Side-chain requirements of a minibinder against a DUF4440 domain-containing protein

A binder that lies across a β-sheet must cover nonpolar side chains without stranding the polar groups between them, which lose their water as the interface closes. The site on the DUF4440 domain-containing protein from Amycolatopsis posed this problem: its strands mixed valines with amide, hydroxyl and charged groups, beside a loop of threonine, proline and serine.

The target sequence was: METFEELLARWRDADAGGDTEALAPLLADGFRGDGPAGRVLGKAGWPGRVPAGAFRWTRLQVTPSVGVATGHRDGVACTVVAERRDGRWLVVNVQRGS

The starting design, an 86-residue minibinder, was: MKKYTDKELKKVHKKAEKKIKKAKKEQPGRPPFIQLIMTIFGLFKGAVKKLKAAKKSKKATKKEIKALKMDVDFAAPMLLEYLGQL

Structures and binding outcomes alike were computed, and none was measured. Each variant was made by mutating the baseline, the best binder up to that point, and was compared with it.

(1) When Thr39Pro, Met78Arg and Glu81Tyr were introduced, predicted binding became far looser. In the baseline, Thr39 had rested on target Asn93, Met78 on target Gln61 and Val68, and Glu81 had formed a salt bridge with target Arg59. The variant could not be placed reliably. Proline within a helix and charge beside a valine were both plausible causes, but neither was isolated.

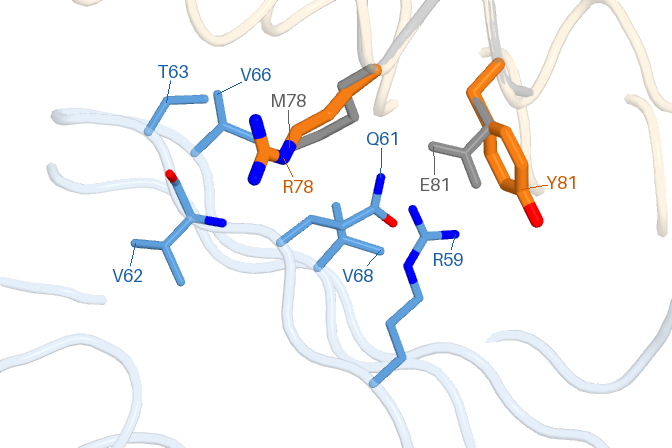
Met78Arg and Glu81Tyr are overlaid on the earlier pose near target Arg59, Gln61 and Val68, with old side chains gray, new ones orange and target residues blue. Throughout, dashed lines are the polar contacts of just the one model drawn; the description keeps to bonds found in a majority of the models.

(2) Against the target, the Leu43Glu, Asp71Lys and Glu81Asp variant was predicted to perform far worse than the baseline. No dependable binding mode emerged. Leu43 had lain against target Val66 and Glu83, where a carboxylate might be repelled, and Asp71 had hydrogen-bonded to target Thr63 and Ser65, an acceptor role that lysine's side chain could not fill.

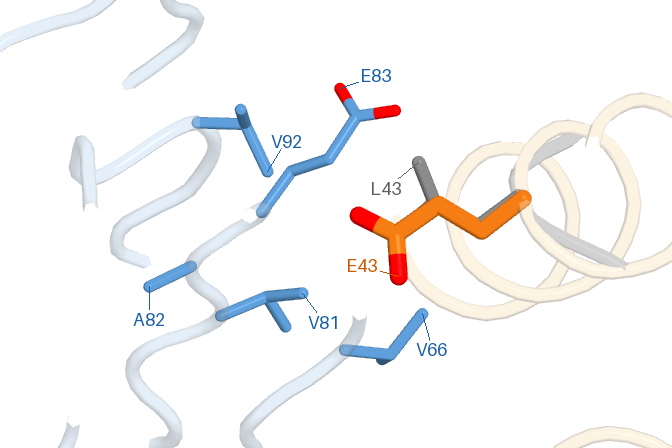
Leu43Glu is overlaid on the earlier pose near target Val66, Val81 and Glu83.

(3) Within the binder, Met78Leu greatly increased predicted affinity, and this variant became the baseline. Methionine had reached target Gln61 and Val68, whereas leucine kept only Val68. The binder shifted, bringing its Gln35, Ile40 and Phe74 against target Val40, Val81 and Val68, respectively, and giving up the salt bridge to target Arg59. The shorter, branched side chain may have let the helices settle more fully over the valines.

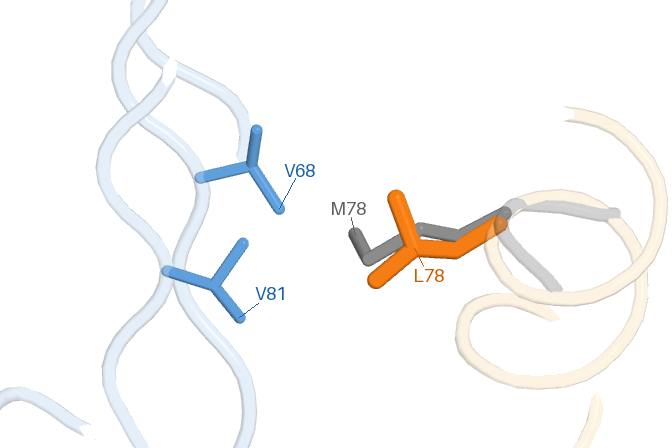
Met78Leu is shown near target Val68 and Val81, with the old binder overlaid on the new pose.

(4) Introducing Phe33Thr gave much looser modelled binding. The phenyl ring had leaned on target Gln95, while threonine found no lasting partner. The binder moved, regaining the salt bridge from its Glu81 to target Arg59 but separating its Ile40 from target Val81. The ring's bulk probably helped to hold the preferred orientation.

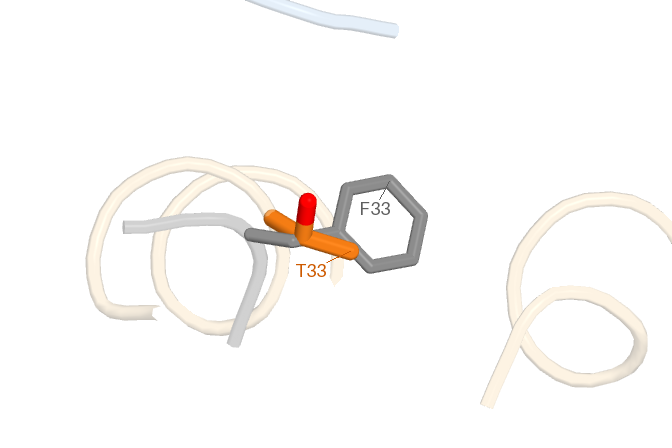
Phe33Thr is shown with the old binder overlaid on the new pose and no target residue near enough to draw.

(5) The Asp71Trp, Leu78Met and Gln85Tyr variant fell far below the baseline in the predictions. Its position on the target was uncertain. Tryptophan removed the carboxylate that had engaged target Thr63 and Ser65, methionine replaced the leucine on target Val68, and tyrosine replaced a glutamine hydrogen-bonded to target Gln95. Any of these could have contributed.

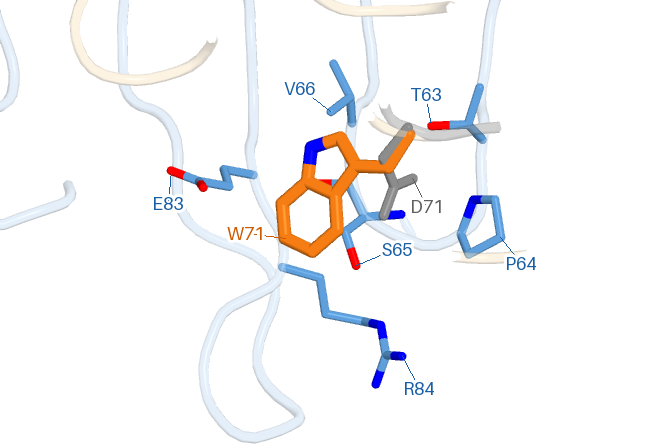
Asp71Trp is overlaid on the earlier pose near target Thr63, Pro64 and Ser65.

(6) The Leu43Met mutation sharply decreased computed affinity. Methionine retained leucine's contacts with target Val66 and Glu83 and also reached Val81, but binder Ile40 lost its own contact with that valine. The longer, more flexible chain may have gained its contact at a neighbour's expense.

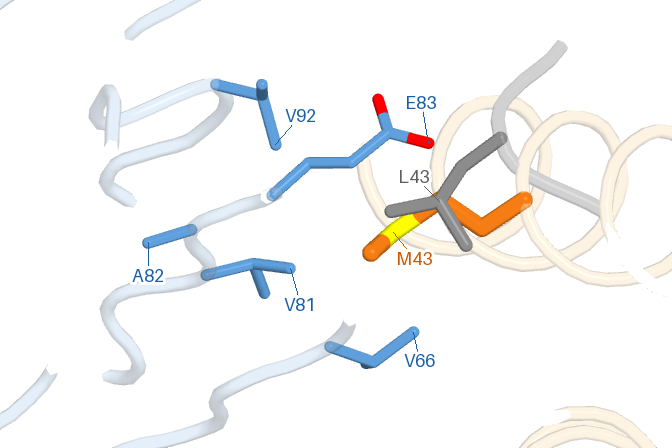
Leu43Met is shown with target Val66, Val81 and Glu83.

(7) With Leu43Tyr, binding was expected to be far looser. No credible complex was obtained, suggesting that the space leucine had occupied against target Val66 and Glu83 suited a compact aliphatic group better than a large phenol.

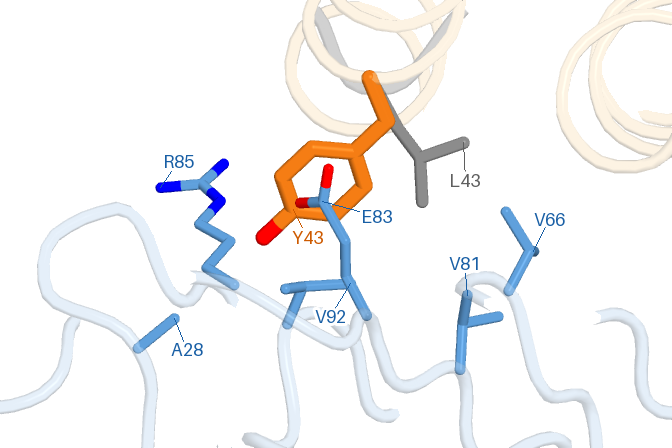
Leu43Tyr is overlaid on the earlier pose near target Val66, Glu83 and Arg85.

(8) Against the target, the Lys50Gln variant was modelled as far worse than the baseline. Lysine had only grazed target Glu83, yet its replacement left the binder without a reliable placement. Lost electrostatic attraction was possible, but so faint a contact did not explain so large an effect.

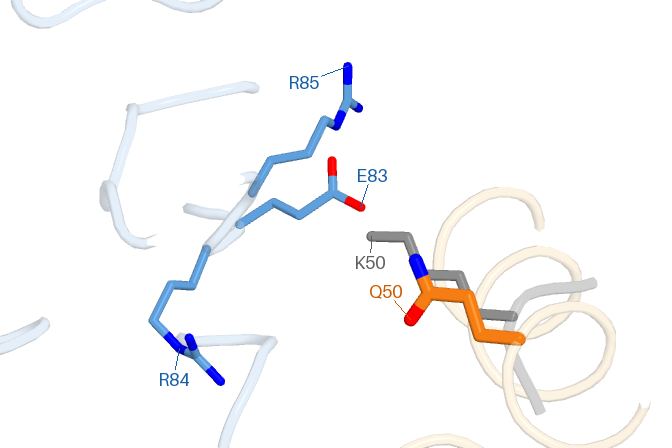
Lys50Gln is shown with target Glu83, Arg84 and Arg85.

(9) Within the binder, Asp71Thr greatly reduced predicted affinity. Threonine still hydrogen-bonded to target Thr63 and Ser65 and touched Val66, but it lost aspartate's packing against Ser65 and the bond to that residue's backbone. A carboxylate seemed able to engage the loop's hydroxyls and main chain together in a way that threonine could not.

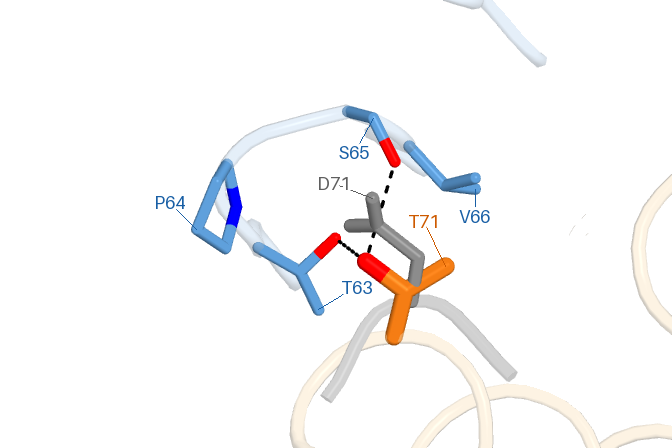
Asp71Thr is shown with target Thr63, Pro64, Ser65 and Val66.

(10) When Met70Glu, Leu78Met and Gly84Lys were introduced, computed binding loosened greatly. Glu70 lost methionine's contact with target Pro64, Met78 met target Gln61 instead of Val68, and position 84 remained without a stable partner. The binder shifted, drawing its Ala67 off target Pro64 and its Phe74 off target Val66 and Val68. The salt bridge to target Arg59 returned, apparently without repaying the lost nonpolar packing.

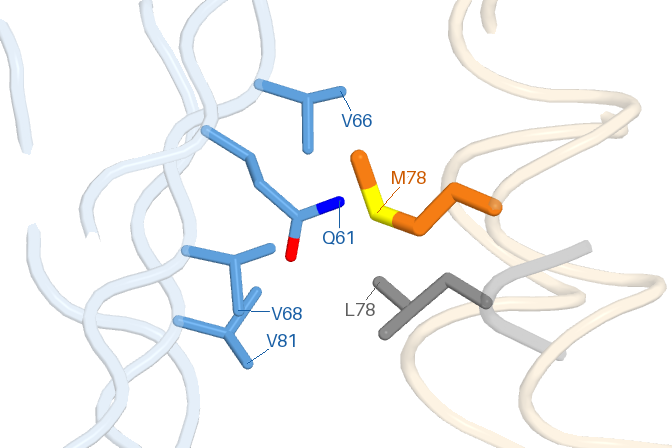
Leu78Met is shown with target Gln61, Val66, Val68 and Val81.

(11) The Leu36His, Thr39Asn and Asp71Phe variant was predicted to fare much worse than the baseline. It had no well-defined binding mode. Leu36 had nestled against target Arg32, Gly33, Val40 and Gln95, and Thr39 against target Val92. More polar residues may have suited these positions poorly, while phenylalanine could not reproduce aspartate's hydrogen bonds to the target loop.

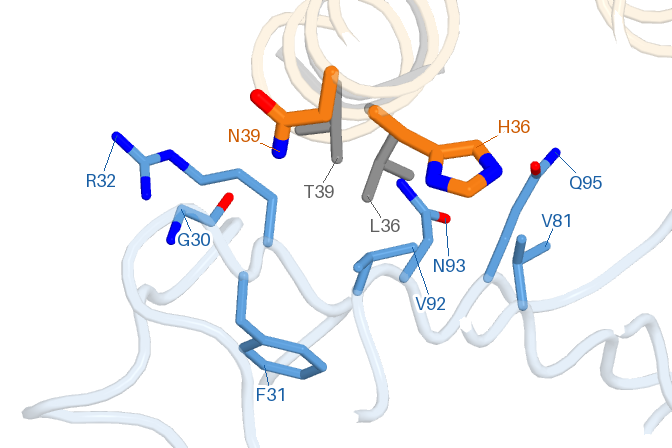
Leu36His and Thr39Asn are overlaid on the earlier pose near target Arg32, Val92, Asn93 and Gln95.

(12) Together, Lys50Glu, Glu81Asp and Gln85Arg severely lowered expected affinity. The modelled complex was unreliable. Glu81 had lacked a persistent partner, so the likelier causes were a new negative charge near target Glu83 and replacement of the glutamine that had hydrogen-bonded to target Gln95, although their effects could not be separated.

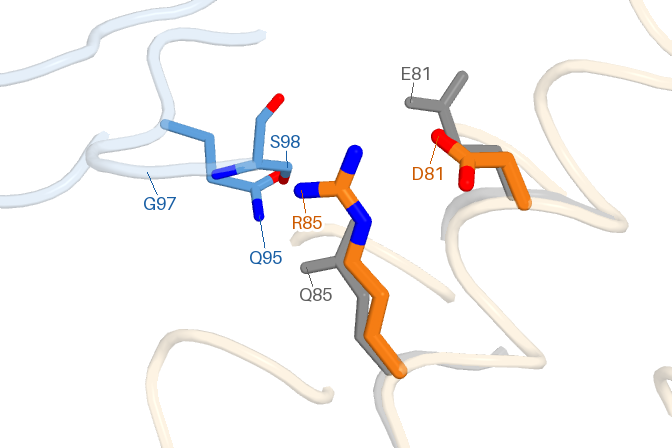
Gln85Arg and Glu81Asp are overlaid on the earlier pose near target Gln95, Gly97 and Ser98.

(13) Introducing Met70Pro led to far looser predicted binding. Methionine had covered target Pro64, whereas proline only brushed target Thr63 and Pro64, and binder Ala67 also lost contact with Pro64. Proline has little reach and no backbone amide hydrogen, so it may have both uncovered the loop and disturbed the binder's third helix.

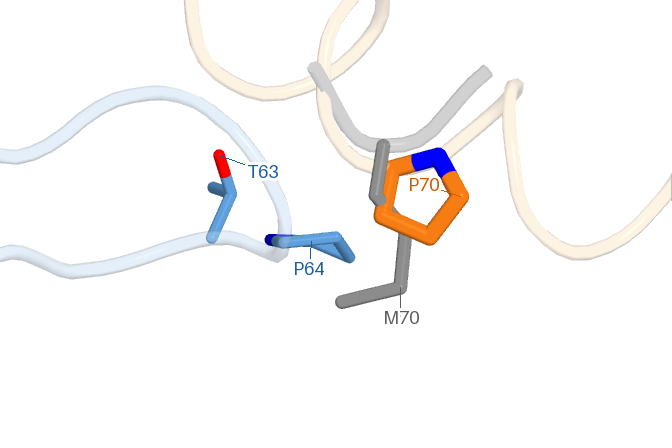
Met70Pro is shown with target Thr63 and Pro64.

(14) Against the target, the Pro32Leu, Thr39Tyr and Ile40Met variant was computed to be far inferior to the baseline. Pro32 had fitted against target Gly38 and Val40, Thr39 against target Val92, and Ile40 against target Val81 and Asn93. No convincing arrangement remained, perhaps because longer side chains crowded the binder's second helix away from the sheet.

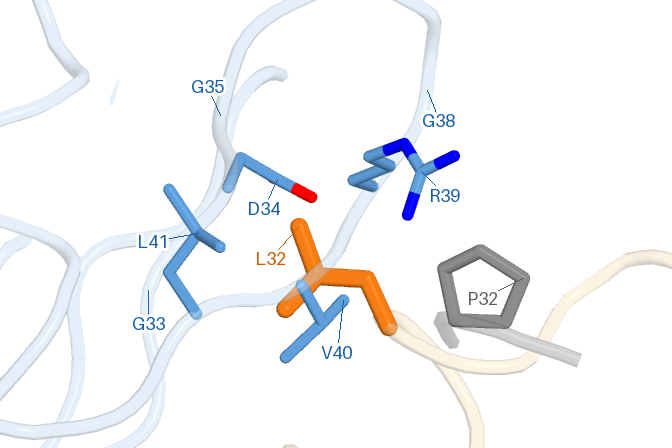
Pro32Leu is overlaid on the earlier pose near target Asp34, Gly38 and Val40.

(15) Within the binder, Pro31Ala increased predicted affinity and was carried forward. Proline had made no lasting target contact, and alanine only skimmed target Val40. Nearby, however, binder Pro32 gained packing against target Asp34, while binder Leu36 came to rest on target Asn93 and binder Thr39 hydrogen-bonded to it. The benefit was probably indirect, with a less constrained backbone letting the second helix seat better.

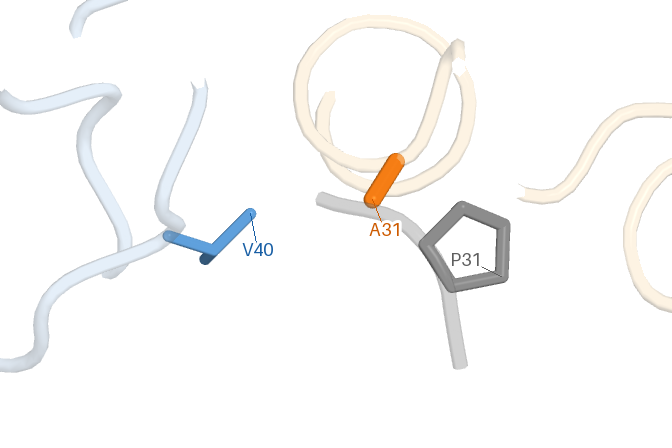
Pro31Ala is shown with target Val40.

(16) With Phe33Leu, Leu78Glu and Tyr82Trp, modelled binding became much looser. In the baseline, Phe33 had lain on target Gln95, Leu78 had lightly touched target Val68, and Tyr82 had grazed target Thr79 and Ser98. The variant's placement was unresolved. Loss of the ring at position 33 and a carboxylate beside a valine were both reasonable suspects.

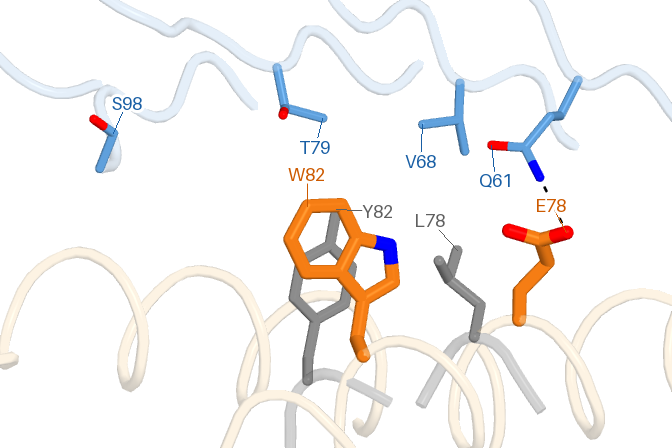
Tyr82Trp and Leu78Glu are shown with target Gln61, Val68, Thr79 and Ser98.

(17) The Met38Ile, Lys55Glu and Leu68His variant was predicted to outperform the baseline, and its mutations were retained. None of these positions held a stable target contact before or after, so the contacts did not explain the gain, and no single mutation could be credited.

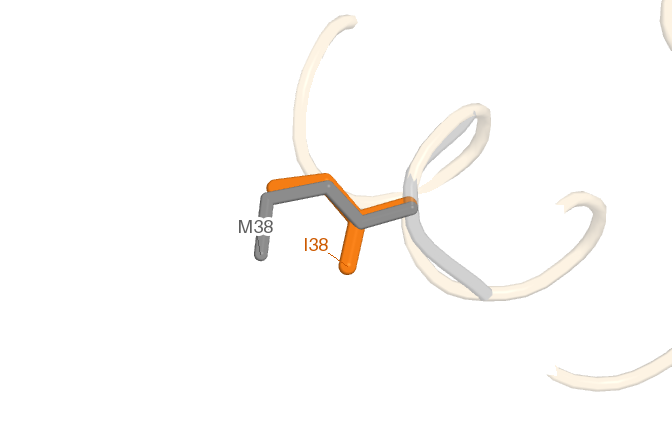
Met38Ile is shown with no target residue near enough to draw.

The best design overall combined Pro31Ala, Met38Ile, Lys55Glu, Leu68His and Met78Leu. It was predicted to bind far better than the starting design, through a confidently modelled interface.

Its sequence was: MKKYTDKELKKVHKKAEKKIKKAKKEQPGRAPFIQLIITIFGLFKGAVKKLKAAEKSKKATKKEIKAHKMDVDFAAPLLLEYLGQL

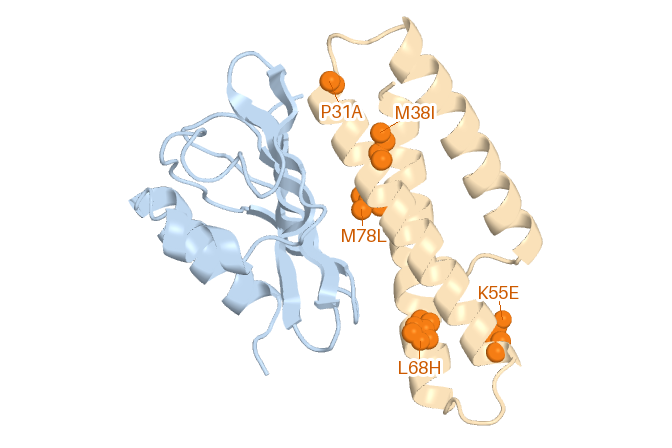
The final complex is shown with the target pale blue, the binder pale orange and side chains that differ from the start as orange spheres.

The predictions favored a binder that packed closely over the target's valines and hydrogen-bonded to the adjoining loop. On the binder's second helix, this meant compact Pro32 against target Asp34, Gly38 and Val40, Gln35 across target Arg32 and Val40, and the small hydroxyl side chain of Thr39 bonded to target Asn93. Branched aliphatic residues completed this face, with binder Leu36 on target Asn93 and Gln95, Ile40 on target Val81, and Leu43 on target Glu83. On the third helix, the models favored the Asp71 carboxylate at target Thr63 and Ser65, nonpolar Ala67 and Met70 on target Pro64, and aromatic Phe74 over target Gln61, Thr63, Val66 and Val68.

Around this core, single mutations supported alanine at binder position 31, phenylalanine at 33, lysine at 50 and leucine at 78. The predictions disfavored longer or aromatic replacements for Leu43, proline at 70 and threonine at 71, and every combination that removed Asp71 also fared poorly. They did not reward a salt bridge to target Arg59 when it came at the cost of packing on the valines.